Designing an antibody Fv against a Bacillales iron-siderophore ABC transporter substrate-binding protein

Target, the substrate-binding protein: NTMRQEKVYEQLKAIAPTVFAEDLRGEWQTNFELYAKALNKASEGEELLAAYDKRIQDFKEKAGSKLDETVSVVRFMAGKTRVYHTNTFSGVIFEKIGIARNDMTKNAKDDFVDEITKERLPEADADRLFYFTYETGDGGANQTEQEWINDPLWKNLNVVKNGQAHKVDDAIWNTAGGILAANLMIDQLQEFYGIQ

Starting Fv, numbered sequentially along each chain: VH: QVQLVQSGAEVKKPGASVKVSCRASGYTISTYGIHWVRQAPGQGLEWMGWSYVEILYTNYTQKFQGRVTLTTDTSINTAYMELSRLRPDDTAVYYCARGLPRPLSLSVMDPWGQGTLVTVSS VL: QSVLTQPPSASGSPGQSVTISCTGTSNDGVSIDFVSWYQHHPGKAPKLMIYEVSKRPSGVPDRFSGSKSGNTASLTVSGLQAEDEADYYCNSSDINFTVVFGGGTKLTVL

The predicted pose of the binder on its target:
């Protein structure tokens, strides 16, 4: 009855592509649908996705012309800085909402990421920039973040000077990769875009 | 001003259940996560679970799965935590707290309810 | 045991500074990038003192500050006052979106 239904929804919400290769995280919704069917819970999975889809459509309608403001996504890792393209967890969510991408990342369908050096930072500029850091415990990713965000090339980005470069949680925007993360990302987008 | 007001103290016998209420004012309870945290005598804070009605989300630590039920009555802006099959070591002060997905972390809880003492004794 | 490790106690004299640590482990998937700190006086609700490692909510005095280095977050209380005597907890979340509190640090003002 109610206790059993809550347990089923916990199982469906725990479906996450955390074990999937990073280049497959754009497929999170297809994987969710597949596993819901495999658990004989397709109807419950459809209900969760319908609630998520409603939030996507509501955001799209309320954002209006703000959808034309371009977005860039940057990930700091130990010794690496990546600019993420459309076939990524956050990227497919942006695409479903209809949020525009900057020139560097809007047509990059053969790769999910560019690894860049600091002299390429101007290519990552946009109207809004979201960045997150994947730290595994040795401090290396945190060091990369600090070196880059304190560099004059970063500080000279228009997005940074305009106060539109925001640090966000790697778990929510990339690594957790499930329906809960997708919903939390929408919450954060609502806040950044001033949408109720 | 945002406030969370909890129901009063309870005394229960082992094997019983307790249902603690948490009434929100100053905001709509379904639009943010609500955490439940307890503190047993002489112990630290222990997170129990979280619910967020708008996204149909409920999560618990493994320790409490099967015994805890989190529900919300949106018509009276009130969340509930029910703990079943009570044991003496469930004696604790139980808090609700509003979760803030902004500023970008589930770890931020503000404000907290005043706490509800639940005593379980034979 | 807690995946966020705090010393069980700390002490300082009025006017001095005390630093309380909160150390995570990578094996448990707990990140300190967005650590929060709570002050808890007996008989009262916990109070948020620091969030996102170093930000203070409105109404928290600037003698409370937070920082991180490596996999350790720190809360520093400067200009110690009698009312700072309390338990202090850090928390964070893991990749499964559960919240973990540190074991707590009892701060004594001598």
């Amino acid at each position: 009855n109610t206790m059993r239904q809550e347990k089923v929804y916990e199982q469906l919400k725990a479906i996450a592509p955390t074990v999937f290769a990073e280049d497959l995280r754009g497929e999170w919704q297809t994987n969710f649908e597949l596993y819901a069917k495999a658990l004989n819970k397709a109807s419950e999975g459809e209900e969760l996705l319908a609630a998520y889809d409603k939030r996507i459509q509501d955001f799209k309608e309320k954002a209006g012309s703000k959808l034309d403001e371009t977005v860039s996504v940057v990930r700091f890792m130990a010794g690496k800085t990546r600019v993420y393209h459309t076939n990524t967890f956050s990227g497919v969510i942006f695409e479903k909402i209809g949020i525009a991408r900057n020139d560097m990342t809007k047509n990059a369908k053969d790769d999910f990421v560019d690894e860049i050096t600091k002299e390429r930072l101007p290519e990552a500029d946009a109207d809004r920039l979201f960045y997150f850091t994947y730290e595994t415990g040795d401090g290396g990713a945190n060091q990369t973040e600090q070196e880059w965000i304190n560099d004059p090339l970063w500080k000279n980005l228009n997005v940074v000077k305009n106060g539109q470069a925001h640090k966000v949680d790697d778990a929510i925007w990339n690594t957790a990769g499930g329906i809960l993360a997708a919903n939390l990302m929408i919450d954060q987008l609502q806040e950044f875009y001033g949408i109720q | 001003q945002v406030q969370l007001v909890q129901s009063g103290a309870e005394v229960k016998k082992p094997g019983a259940s307790v249902k603690v209420s948490c009434r929100a004012s100053g905001y709509t309870i379904s639009t943010y996560g609500i955490h439940w945290v307890r503190q047993a005598p002489g112990q630290g804070l222990e997170w129990m679970g979280w619910s967020y009605v708008e996204i149909l989300y409920t999560n618990y630590t493994q320790k409490f799965q099967g015994r805890v039920t989190l529900t919300t009555d949106t018509s009276i802006n009130t969340a509930y935590m029910e703990l079943s099959r009570l044991r003496p070591d469930d004696t604790a002060v139980y808090y609700c707290a509003r979760g803030l997905p902004r500023p970008l972390s589930l770890s931020v809880m503000d404000p907290w309810g005043q706490g509800t003492l639940v005593t379980v004794s034979s | 045991q807690s995946v966020l490790t705090q010393p069980p106690s700390a002490s300082g004299s009025p006017g001095q500074s005390v630093t309380i640590s909160c150390t995570g482990t990578s094996n448990d998937g707990v990140s300190i990038d967005f650590v929060s700190w709570y002050q808890h006086h007996p008989g009262k609700a916990p109070k948020l003192m620091i969030y996102e490692v170093s930000k203070r909510p409105s109404g928290v005095p600037d003698r409370f500050s937070g920082s991180k280095s490596g996999n350790t977050a720190s809360l520093t209380v400067s200009g110690l006052q009698a009312e700072d005597e309390a338990d202090y907890y850090c928390n964070s979340s893991d990749i499964n979106f559960t919240v973990v509190f540190g074991g707590g640090t009892k701060l004594t003002v001598l």

All structures and binding effects here are model predictions, and experiments might show something different.

The first mutant combined VH Y52F, L56I and Y57N with VL I95L, and predicted binding was much weaker. In the starting design, VH Y52 hydrogen-bonded to target D187, VH L56 lay against target L48, VH Y57 against target K13 and L180, and VL I95 against target T175 and A176. Phenylalanine lacks the hydroxyl for that bond, but the mutant could not be placed reliably, and no single change could be blamed. The starting design remained the parent.

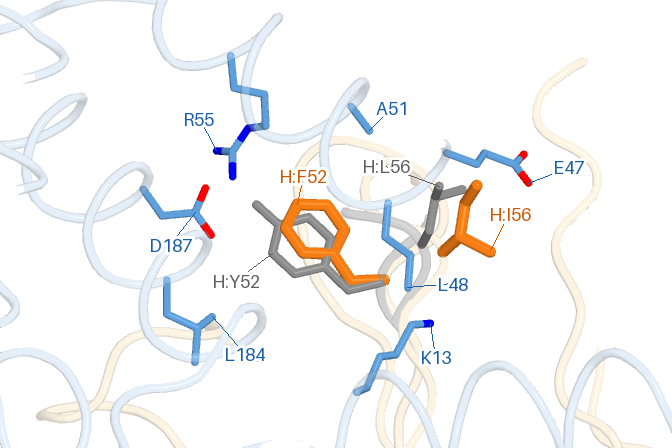
VH Y52F and L56I laid onto the parent's pose near target L48 and D187, with old side chains gray, new ones orange and target residues blue. Each close-up shows one of several predicted models, with close polar atoms joined by dashes; the text goes by what most predictions agree on, which may be fewer bonds.

VH G99Q and D110G, together with VL I95T and F97M, were predicted to strengthen binding. Neither VH position had a lasting target contact before or after. VL T95 kept target T175 but left A176. VL F97 had covered a hydrophobic patch of target A171, I172, A176, L180, A181 and L184, where methionine retained I172, A176 and L180. The VH L104 backbone also gained a hydrogen bond to target Q188. The credit could not be divided, and all four changes entered the parent.

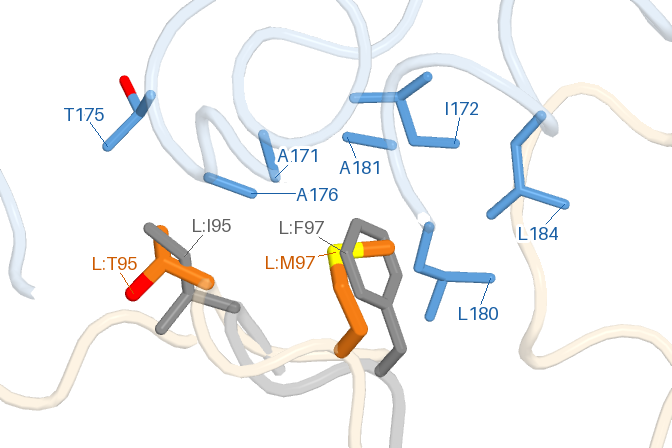
VL F97M and I95T beside target I172, T175, A176 and L180.

With VH P103G and VL S26Q and N27R, predicted binding improved. VH residue 103 lost its backbone hydrogen bond to target Q188, and VH R102 stopped packing against target E191. VL Q26 only grazed the target loop at E135 and T136, while VL R27 had no persistent partner. These contacts did not explain the gain. This mutant became the parent.

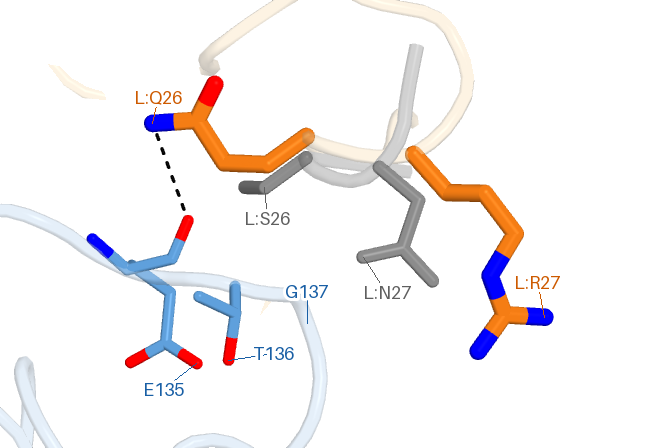
VL S26Q and N27R near target E135, T136 and G137.

VL F34L left predicted binding essentially unchanged. The CDR-L1 phenylalanine had rested on target K167, V168 and D169, and leucine still reached K167 and D169. An aromatic ring therefore seemed dispensable here, although the parent kept it.

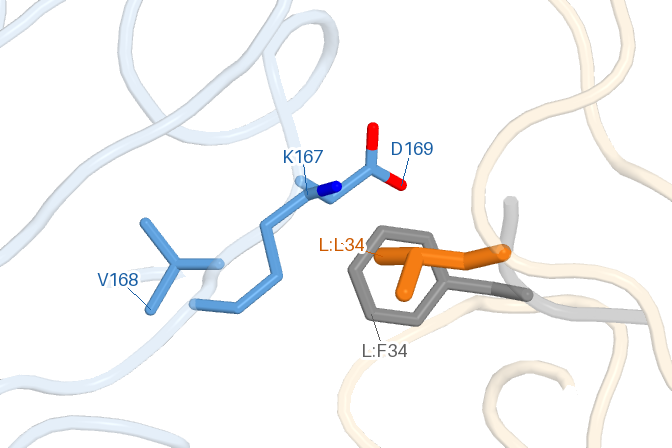
VL F34L beside target K167, V168 and D169.

VH Y52D was predicted to weaken binding greatly. The CDR-H2 tyrosine had both packed against target D187 and hydrogen-bonded to it, whereas aspartate set one negative charge near another. The pose shifted, and the salt bridge from VH E54 to target R55 broke. Repulsion and the loss of the tyrosine's contacts probably both contributed, and the change was discarded.

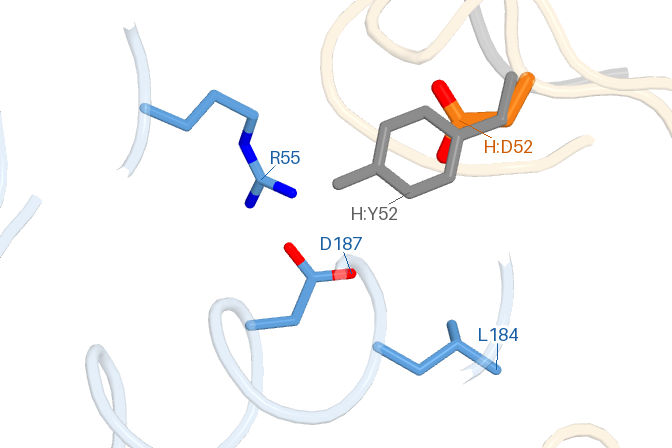
VH Y52D with target R55, L184 and D187.

Predicted binding also fell sharply with VH P101G, which was rejected. This CDR-H3 proline had only brushed target E191, yet the mutant had no dependable pose. Proline restricts the backbone while glycine frees it, so P101 may have been holding the loop in shape.

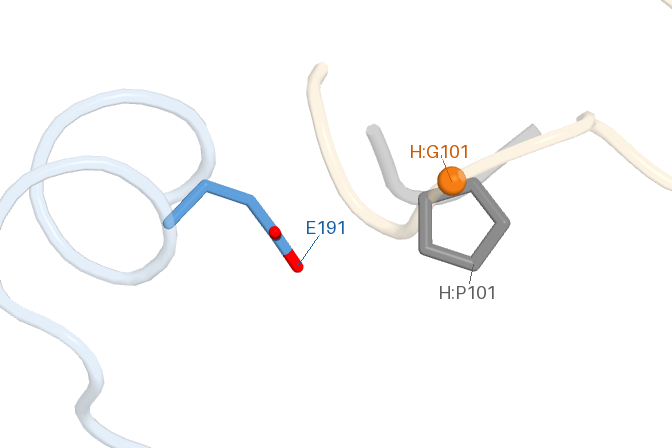
VH P101G laid onto the parent's pose near target E191.

A mutant carrying VH Y52D, L56Y and L104S with VL M97V had far weaker predicted binding. VH D52 again faced the like charge of target D187, and the pose moved. VH L56 had fitted against target E47, L48 and A51, but tyrosine kept only A51. Serine at VH 104 gave up the packing on target Q188 and F192, and VL V97 reached only target L180. Since Y52D had been damaging alone, the cost of the other changes was uncertain. None was kept.

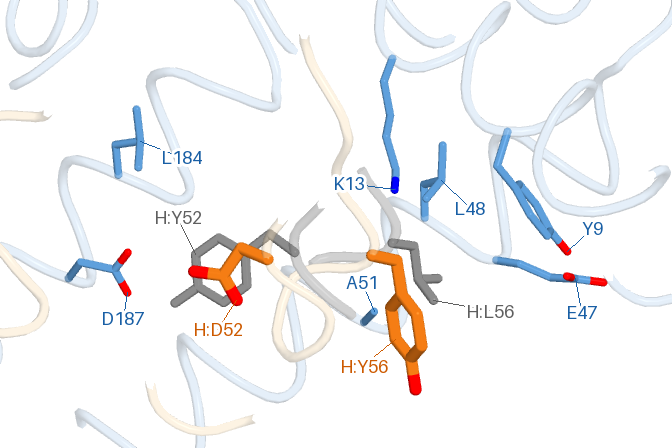
VH L56Y and Y52D with target E47, L48, A51 and D187.

VH P101N greatly reduced predicted binding and was set aside. As with glycine, a light touch on target E191 gave way to a complex that could not be modelled with confidence. That two different replacements behaved alike suggested a need for proline's backbone constraint.

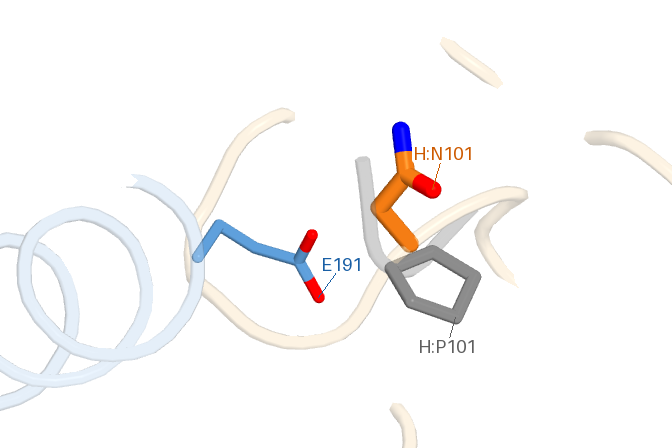
VH P101N laid onto the parent's pose beside target E191.

For VL M97L, predicted binding was stronger. In the parent, this CDR-L3 methionine contacted target A171, I172 and L180; leucine settled instead against A176, L180 and A181. Its branched, less flexible side chain may have fitted that part of the hydrophobic patch more snugly. Here the gain belonged to a single change, which was carried forward.

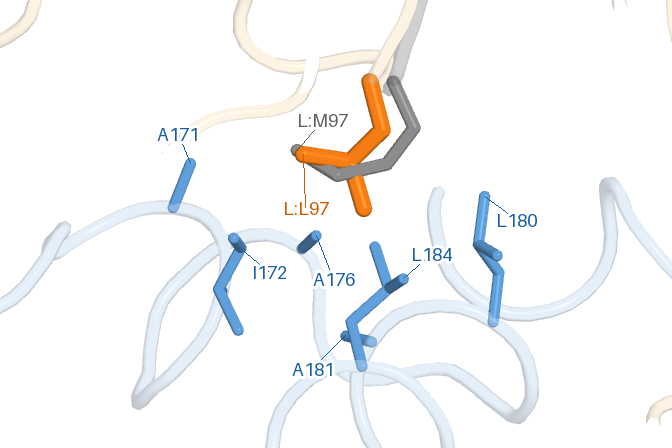
VL M97L among target A171, I172, A176, L180 and A181.

Combining VH E54N and I55Y with VL S31N and L97F weakened predicted binding. VH N54 lost the salt bridge to target R55. VH Y55 hydrogen-bonded to target R55 and D187, but VH Y52 lost its hold on D187, perhaps through competition. VL N31 came just within reach of target T133 and D169, and VL F97 spread onto target I172 and L184. The new contacts apparently did not repay the losses, and the parent stood.

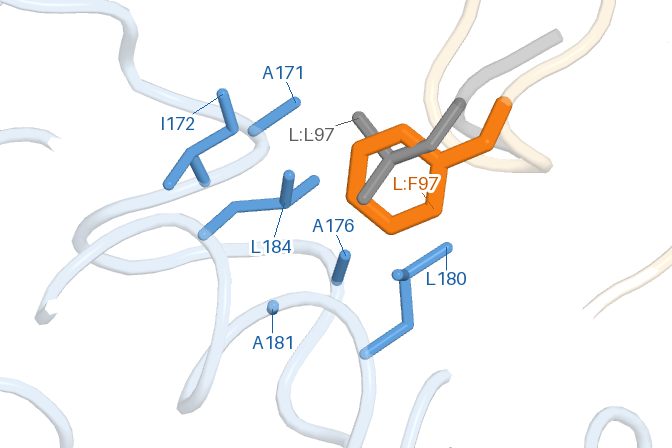
VL L97F against target I172, A176, L180, A181 and L184.

VH V53L and L104D with VL L97F were predicted to weaken binding severely. The Fv took a different pose, with VH L53 on target L180, VH D104 barely reaching target F20, and VL F97 on target L12 and A16. Aspartate would suit the old site of VH L104 poorly, beside hydrophobic target F192 and near acidic E191, though its effect was not isolated. The mutant was dropped.

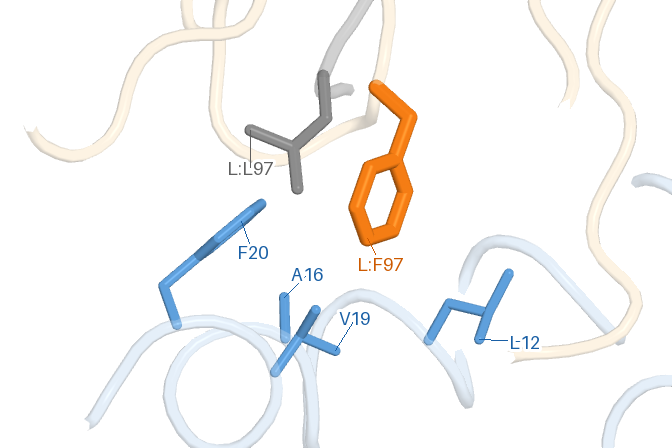
VL L97F with the parent laid onto the new pose, near target L12, A16, V19 and F20.

Predicted binding was much reduced by VH T58V and N59K with VL L97K, so these were not retained. Both VH positions lost their faint contact with target K13. VL K97 kept target L180 but left A176 and A181. Placing a charge on this hydrophobic patch was a likely cause, although the VH changes may have contributed.

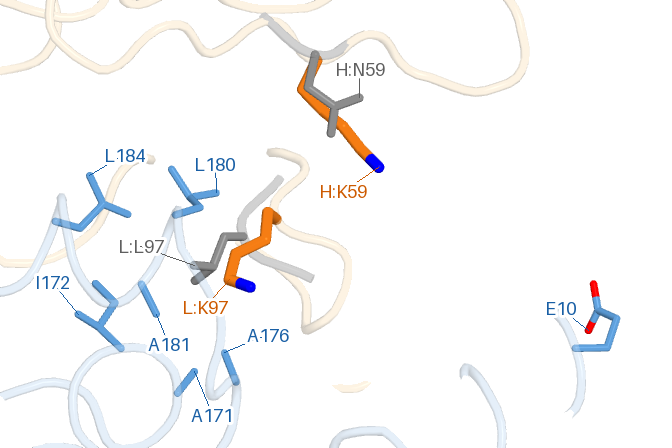
VL L97K and VH N59K with target E10, A176, L180 and A181.

VL G29V made no appreciable difference to predicted binding. Neither residue engaged the target consistently. Nearby, VL R27 gained contact with target G137 as VL Q26 lost E135 and T136, possibly an even trade. The parent kept glycine.

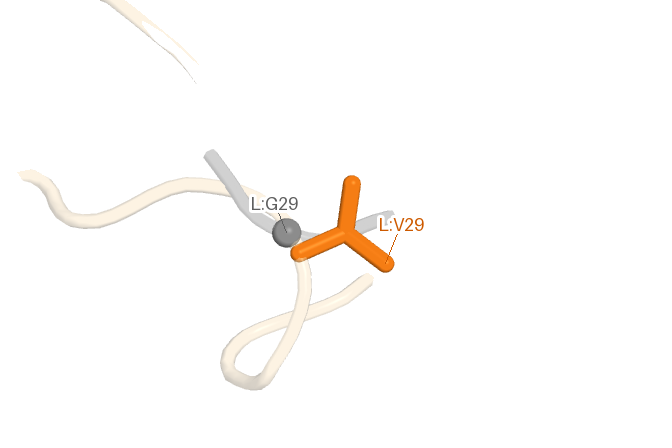
VL G29V, with no target residue close enough to be drawn.

Reverting VL 26 with Q26S also left predicted binding about the same. Glutamine had lain along target E135, T136 and G137, whereas serine touched only T136. The longer reach over this loop seemed to be worth little, but Q26 stayed.

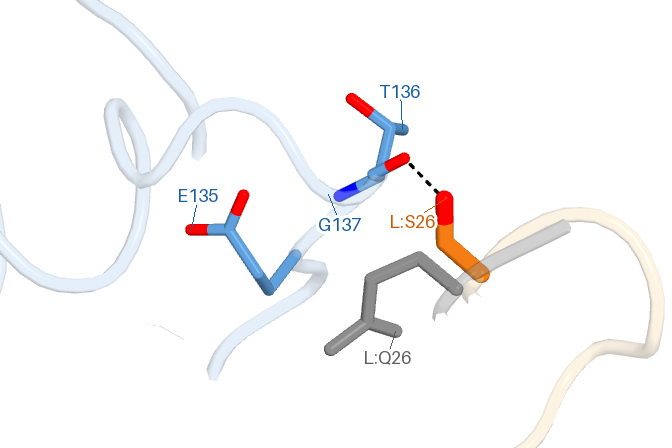
VL Q26S beside target E135, T136 and G137.

With VH I55F and L104K and VL S93N, predicted binding was effectively unchanged. VH F55 extended the isoleucine's contacts with target R55 and N183 to L180, L184 and D187. VH K104 kept the backbone hydrogen bond to target Q188 and the packing on F192, presumably through its long aliphatic stem. VL N93 gained a hydrogen bond to target D169. Gains and losses may have cancelled, and the parent was retained.

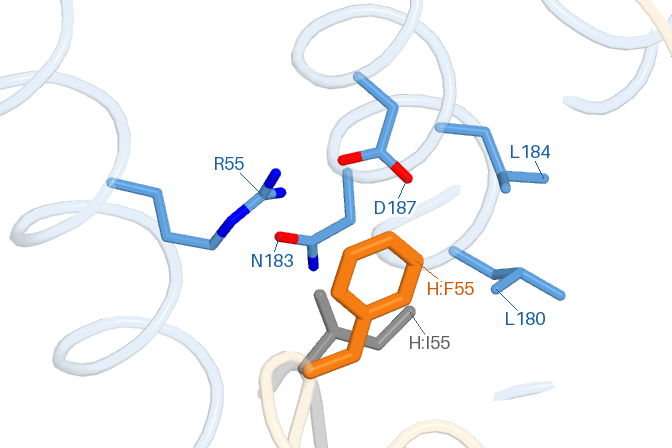
VH I55F with target R55, L180, N183, L184 and D187.

The best design was thus the VL M97L mutant, which differed from the start by VH G99Q, P103G and D110G and VL S26Q, N27R, I95T and F97L. Its predicted binding was far stronger than that of the starting Fv, and its interface was modelled with confidence.

Final Fv: VH: QVQLVQSGAEVKKPGASVKVSCRASGYTISTYGIHWVRQAPGQGLEWMGWSYVEILYTNYTQKFQGRVTLTTDTSINTAYMELSRLRPDDTAVYYCARQLPRGLSLSVMGPWGQGTLVTVSS VL: QSVLTQPPSASGSPGQSVTISCTGTQRDGVSIDFVSWYQHHPGKAPKLMIYEVSKRPSGVPDRFSGSKSGNTASLTVSGLQAEDEADYYCNSSDTNLTVVFGGGTKLTVL

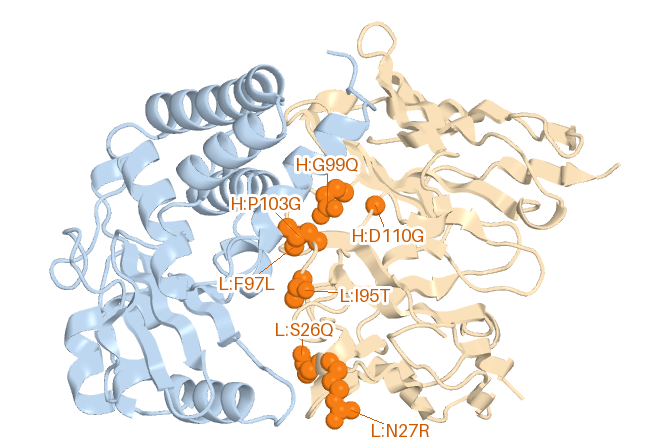
The final complex, with the target pale blue, the Fv pale orange and side chains that differ from the start as orange spheres.

Overall, the predictions favored a binder that covered the target helix from L180 to F192 and its neighboring surfaces. They favored a hydrophobic residue at VL 97 against target A176, L180 and A181, with leucine preferred to methionine. They also favored tyrosine at VH 52 to hydrogen-bond with target D187, and proline at VH 101, probably to shape CDR-H3. At VH 104, a long side chain reaching target F192 appeared suitable, whether leucine or lysine.

Around this core, the best model paired VH E54 with target R55, VH R102 with target E191 and VL D33 with target K167, and set VH L56 against target L48, though none of these was tested alone. VL 26, 29 and 34 tolerated the changes tried. The predictions argued against aspartate at VH 52 and glycine or asparagine at VH 101. On the weaker evidence of combined changes, they also disfavored lysine at VL 97 and short polar residues at VH 104.